# Changing a minibinder against FhuF

The target is the siderophore-iron reductase FhuF.

Target sequence: MMPAAALPTAECADDIAGSFLFSVPRGGVAFCAADLCMPETALVVIEPFLRLNEGGDRAAVISMWSQWYFALLVAPWTRIALLHGWRLPVDPRDIRLTQSESAVPEKFILADRGSKIAAPGDTFALFRQLVDTHLLPVCVAFAHLSGIKPGLFWNNAAIRVAHGIGMAGEQGADTGEARAFLDTKTLADGTPNRLYQPVRLVGHDVGPKIIRRLCCLRYKLSGLEYCPSCPLLVADERKVRHRERQG

Starting binder sequence: MRKKKIEKEFKEVEKVFEKKKKKMNRSEKISLFFSFFFSFLRQFPNLTEEEYEIIYDFFYSFYKRHVRR

In silico complex, binder last:
């Protein structure tokens, strides 16, 4: 008999359940996240969204889809890790997803509940694991599928890491090392940090405003405005009605 | 650079896959392919992007030869 995995606290389990499922809903169809790691299988997953957005810029459509993906997976994954010291599954083979009627990611299904982080003071190793096991394969595949360089997708992902860090900090987690990771341009082994500085703060006269490093291309889609953090908005000084930090 | 080790390990993976795929439908071959791909990646900690692209090119070529068809 295999030893049972440690169980999360009730508080951690509630947070996990607020963002993730452990089985596919009845009558639902799910895709394995591993399918996103090769262009041909990724196309099968993303093609319904491409069809619903036929005529739109291909890179912009795929960028939008990736933002839903990272927002619903990476932000809560990061928040739970920092707030509870709990590592959820990170291998794309252990993660499935459903799609909404609009063909964007909707529900994420985990193969298991994860495990306690053995070395909670090693946040750099935690993010290296996320990067190497999950983000690198999907960002490279998104780049191949969209015909643009992977940097845009790295920035889309890194913004959701930053969002998860921020939310964990608002709930009392010590986020100093996590923020230091995002401020580290070159990692100890000499490799560039793909998650380096996804956003910057500008302006303090009305409150801090977060501006992303790279444009997500959302404005190229019919009927959509610049995103709230769009760098293209900085020069005209008009502020998009916005996410206010609610202290 | 670990390119020679990557090439050596890849050839072994391809040989094992060819033997196992004989009684598999396409869905089963896709599942096995990703099992092999991610297991292979785990053998090489701290992959550089250049090393990852080498592995990616090997496995995508492999996918086209053994799984797509």

All structures and binding effects here are computed predictions, not measurements.

## 1. F34W/E49F

In the starting binder, our first parent, F34 on helix 2 rests against target A34, D35 and M38, while E49 on helix 3 forms a salt bridge with target R194. Is F34W/E49F positive, negative or null for predicted affinity?

Result: Strongly negative, most likely, so the parent stays. The model finds no reliable bound position. Tryptophan may be too bulky, and phenylalanine cannot keep the salt bridge, but their effects cannot be separated.

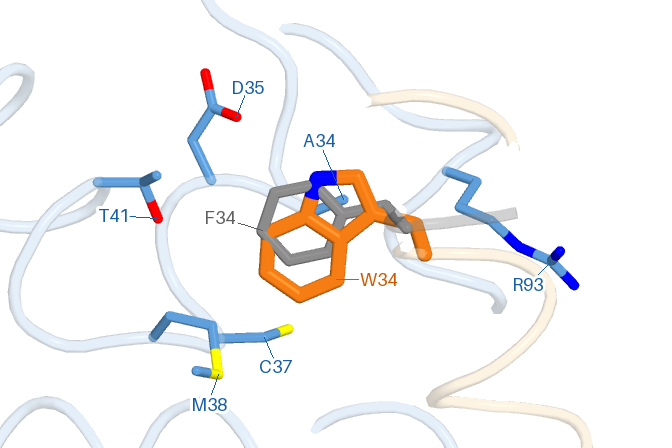
F34W near target A34, D35 and M38, with the old side chain gray, the new one orange and target residues blue. Dashes in these pictures mark polar contacts in a single prediction; the discussion ignores those that don't recur across predictions.

## 2. Y52R

Binder Y52, on helix 3, lies against target L136, P137 and V140. Should Y52R bind worse than the parent?

Result: Yes, it is predicted to bind far worse and is dropped. Its placement becomes uncertain, probably because a charged side chain replaces an aromatic ring on a hydrophobic patch.

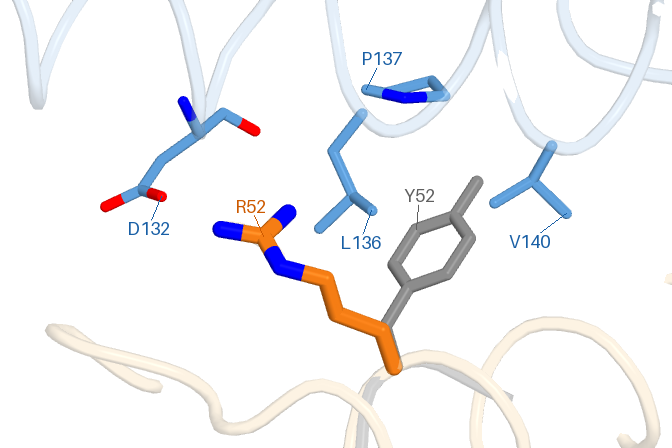
Y52R laid onto the parent's pose, near target L136, P137 and V140.

## 3. F33V/F34R

On binder helix 2, F33 touches target M38, and F34 touches target A34, D35 and M38. Is binding expected to be better after F33V/F34R, or not?

Result: Not better. It is predicted to be worse, and the parent stays. No dependable complex emerges. Arginine could in principle pair with target D35, but apparently does not make up for losing both rings.

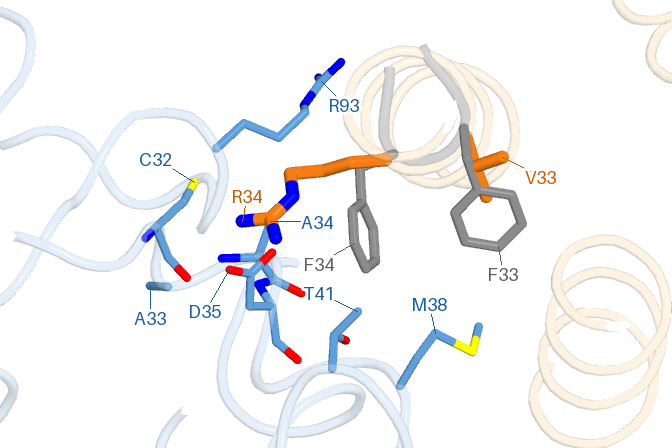
F33V/F34R laid onto the parent's pose, near target A34, D35 and M38.

## 4. F33V/F34Y

The same binder rings beside target M38 now become valine and tyrosine. Does F33V/F34Y reduce affinity?

Result: Yes, predicted affinity falls sharply, and the design is discarded. With F33V shared, tyrosine at position 34 appears to fare worse than arginine, so keeping a ring there is not enough. Without a trustworthy structure, contacts cannot explain the difference.

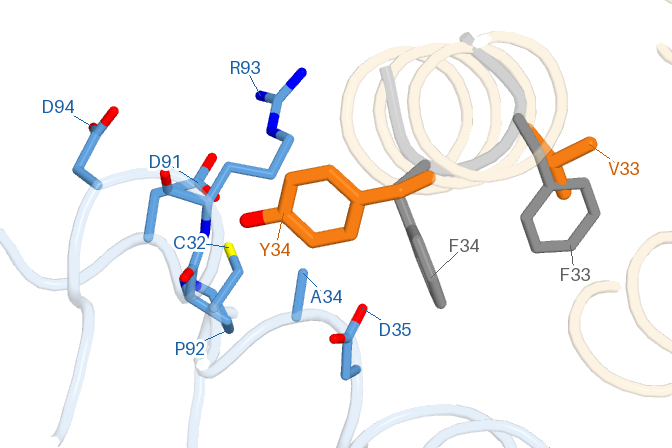
F33V/F34Y laid onto the parent's pose, near target A34, D35 and R93.

## 5. F59V

Binder F59, on helix 3, only grazes target M38. Is F59V affinity-enhancing, affinity-reducing or neutral?

Result: Strongly affinity-reducing in the prediction, so F59 stays. The binder no longer docks convincingly. So slight a contact hardly explains this; the ring may instead brace the binder's own helices.

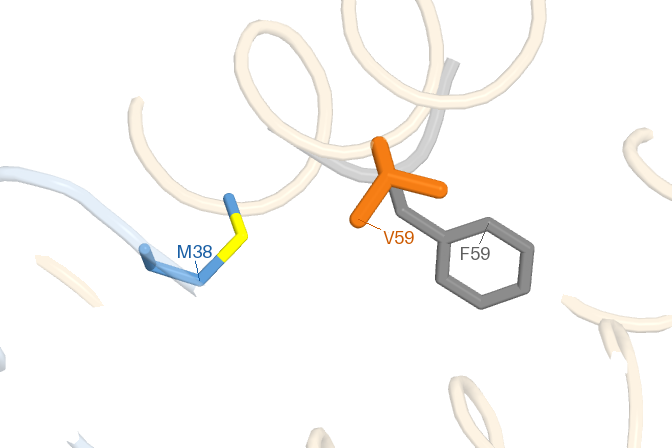
F59V beside target M38.

## 6. R68A

Binder R68, in the C-terminal loop, leans on target E40 and forms a salt bridge with it. What is the predicted binding consequence of R68A?

Result: Negligible. The parent is retained. Alanine makes no lasting target contact, while binder R42 gains a salt bridge with target D91. Either the original bridge matters little or the new one compensates.

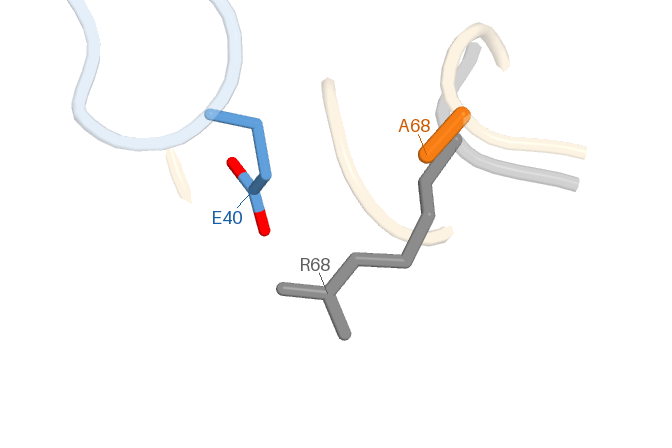
R68A beside target E40.

## 7. F33G/E49D

Binder F33 contacts target M38, and binder E49 pairs with target R194. How does F33G/E49D rate for predicted affinity: positive, negative or null?

Result: Very negative, most likely, and neither change is kept. The bound arrangement is unresolved. Glycine removes the ring and may loosen helix 2, while the shorter aspartate may fall short of target R194. Either could be responsible.

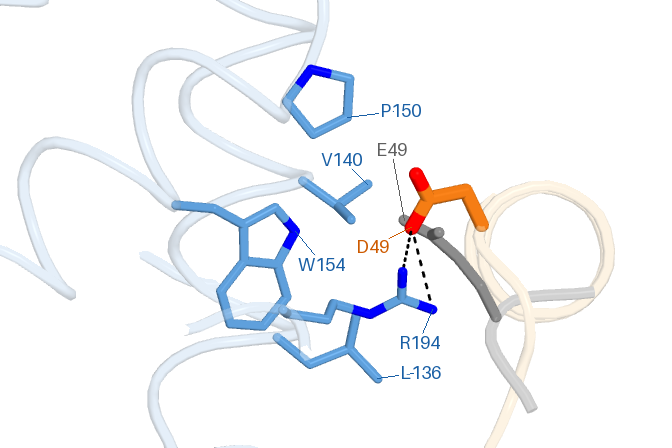
E49D near target L136, W154 and R194.

## 8. F37Y

Binder F37, on helix 2, sits against target M38. In deciding what to keep, should we expect F37Y to bind worse than the parent?

Result: Yes, it is predicted to bind worse, so F37 remains. The model cannot place the variant securely. The added hydroxyl may be costly to bury beside a nonpolar methionine.

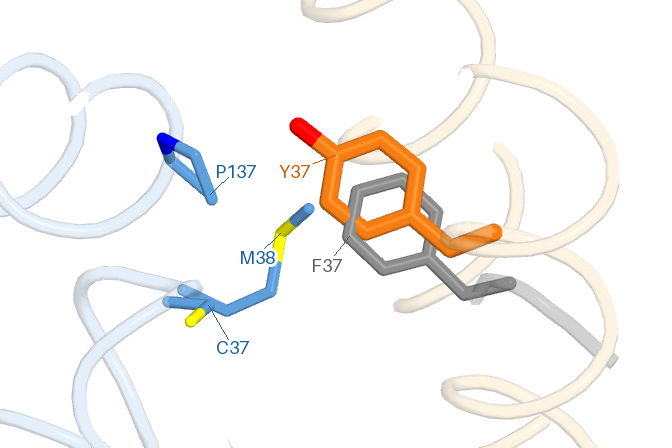
F37Y near target C37, M38 and P137.

## 9. F38V

Binder F38, on helix 2, nestles among target A34, C37, P92 and R93. Is binding better after F38V, or not?

Result: No, predicted binding is far worse, and the parent stays. No clear binding mode remains. Valine is probably too short to fill this space, and it also suits helices less well.

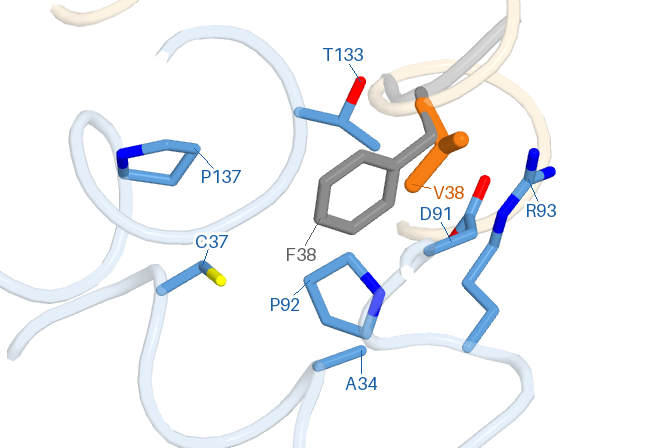
F38V laid onto the parent's pose, near target A34, C37, P92 and R93.

## 10. E53W

Binder E53, on helix 3, lightly brushes target V140 and H144. Does E53W reduce affinity?

Result: Yes, computed affinity drops greatly, and the change is left behind. The complex cannot be modelled with confidence. There may be too little room here for tryptophan.

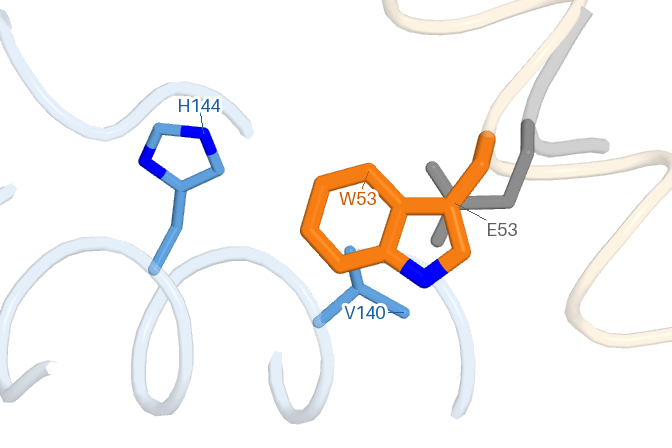
E53W near target V140 and H144.

## 11. F38Y

This change adds a hydroxyl to binder F38, the ring against target A34, C37, P92 and R93. Should F38Y be classed as affinity-enhancing, affinity-reducing or neutral?

Result: Strongly affinity-reducing, as modelled, so F38 is retained. The docking is again unreliable. Together with F38V, this suggests a snug site that needs a ring but cannot accommodate a polar tip.

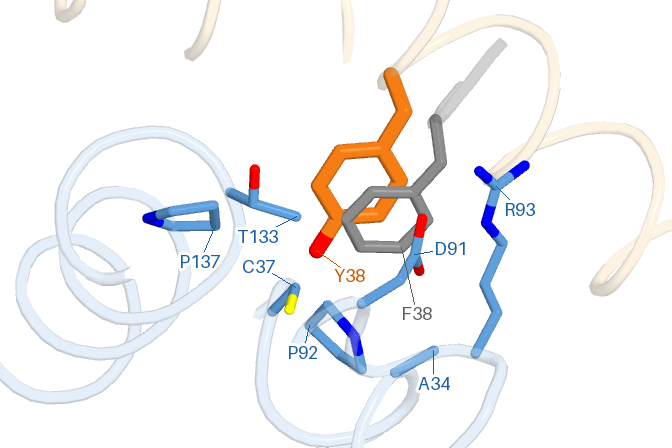
F38Y near target A34, C37, P92 and R93.

## 12. Y56F

Binder Y56, on helix 3, presses against target M38, P39 and H144. Which word describes the predicted binding consequence of Y56F?

Result: Improvement, and a large one. This design becomes the parent. F56 keeps those contacts and adds target V140, while binder E49 now touches target L136. Removing the hydroxyl probably lets the ring settle onto this largely nonpolar surface without the cost of pulling a polar group out of water.

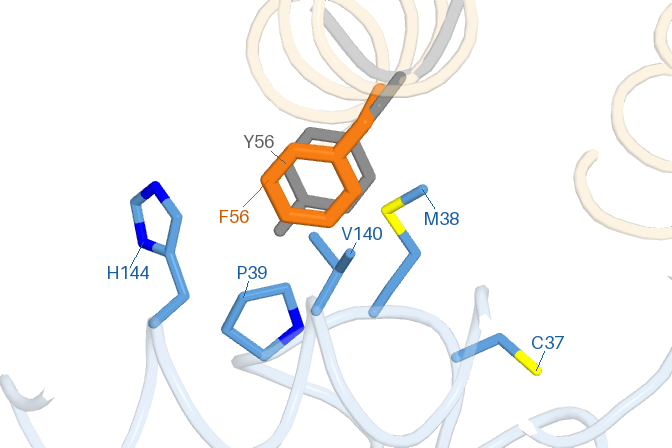
Y56F near target M38, P39, V140 and H144.

## 13. S35D/Y60Q

In the Y56F parent, binder S35 on helix 2 just reaches target R93, and binder Y60 on helix 3 covers target M38, P39 and H144. Is S35D/Y60Q positive, negative or null for predicted affinity?

Result: Positive, most likely, and both changes join Y56F in the new parent. Binder D35 forms a salt bridge with target R93. Binder Q60 lies against target M38, P39 and E40, hydrogen bonding to E40.

Elsewhere, binder F34 reaches target C37, and binder N46 and E53 gain hydrogen bonds to target R128 and H144, respectively. Binder F38 loses its contact with target A34, binder E49 its contact with target L136, and binder R68 its salt bridge with target E40. Better polar pairing plausibly explains the gain, though neither change can be credited alone.

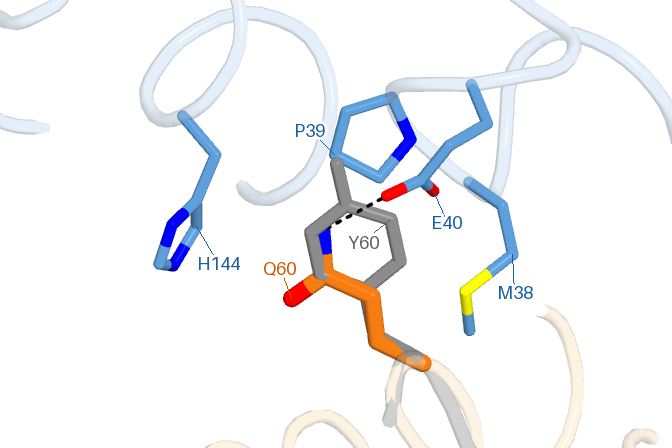
Y60Q near target M38, P39, E40 and H144.

## 14. I30K

Binder I30, on helix 2, makes only glancing contact with target D35. Should I30K bind worse than the new parent?

Result: No, it is predicted to bind about the same and is not adopted. K30 forms a salt bridge with target D35, but binder F34 loses target C37, and binder Q60 stops packing against target M38 and E40. The gain and losses may cancel.

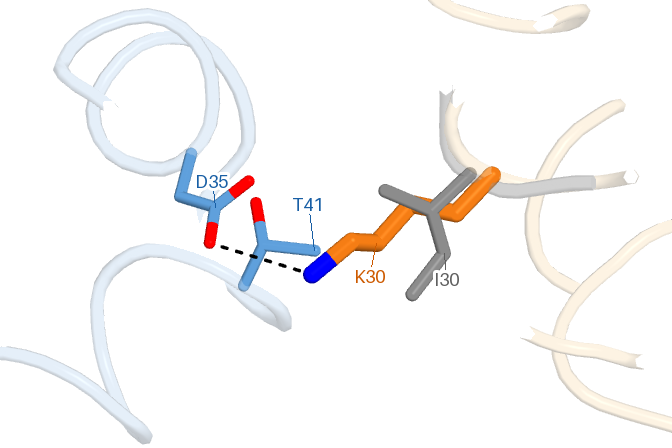
I30K near target D35 and T41.

## 15. R42K

Binder R42, on helix 2, sits close to target R93, which is also positively charged. Is binding better after R42K, or not?

Result: Not better; predicted binding is essentially unchanged, and the parent stays. Binder K64 picks up packing against target E40, but K42 still holds a positive charge near target R93, so any repulsion presumably persists.

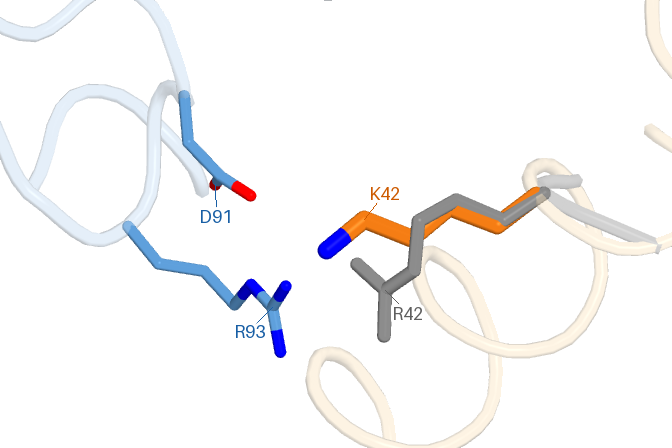
R42K near target D91 and R93.

## 16. I30V

This change shortens binder I30, which scarcely meets target D35. Does I30V reduce affinity?

Result: No, predicted affinity seems steady, and the change is not carried forward. V30 remains marginal to the interface, which may explain the tolerance. Binder N46 and K64 gain packing against target D189 and E40, respectively, without evident benefit.

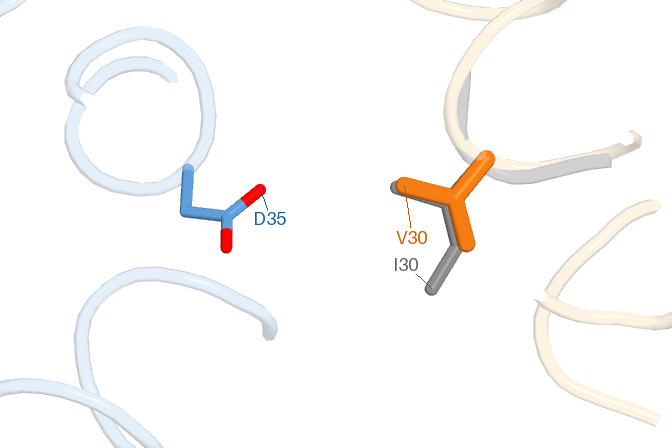
I30V beside target D35.

## Which design is best overall?

The best is design 13, carrying S35D/Y56F/Y60Q. It is predicted to bind far better than the start, with a confidently modelled interface.

Final binder sequence: MRKKKIEKEFKEVEKVFEKKKKKMNRSEKISLFFDFFFSFLRQFPNLTEEEYEIIFDFFQSFYKRHVRR

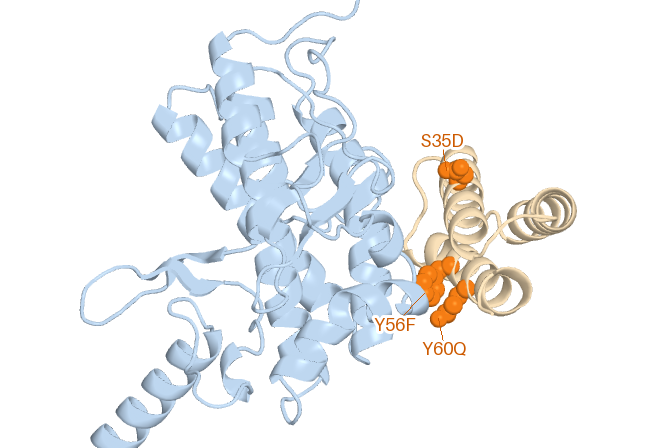
The final complex, with the target pale blue, the binder pale orange and the S35D, Y56F and Y60Q side chains as orange spheres.

## What does FhuF want from a binder?

The predictions favor an aromatic core on helices 2 and 3. Binder F33, F34, F37 and F56 gather around target M38, binder F38 sits by target C37, P92 and R93, and binder Y52 covers target L136, P137 and V140. Phenylalanine is preferred to tyrosine at binder positions 37, 38 and 56. Binder F59 is worth keeping despite its slight contact, as F33 and F34 seem to be, although those two change only in combinations.

Around that core, the favored design has complementary polar groups: binder D35 and E49 face target R93 and R194, binder Q60 and K64 meet target E40, and binder N46 and E53 hydrogen bond to target R128 and H144. Binder positions 30, 42 and 68 tolerate the changes tried, and an extra salt bridge does not guarantee better predicted binding.

The predictions argue against shrinking the core rings, adding hydroxyls to the core phenylalanines, putting arginine at binder position 52, or placing tryptophan at binder position 53.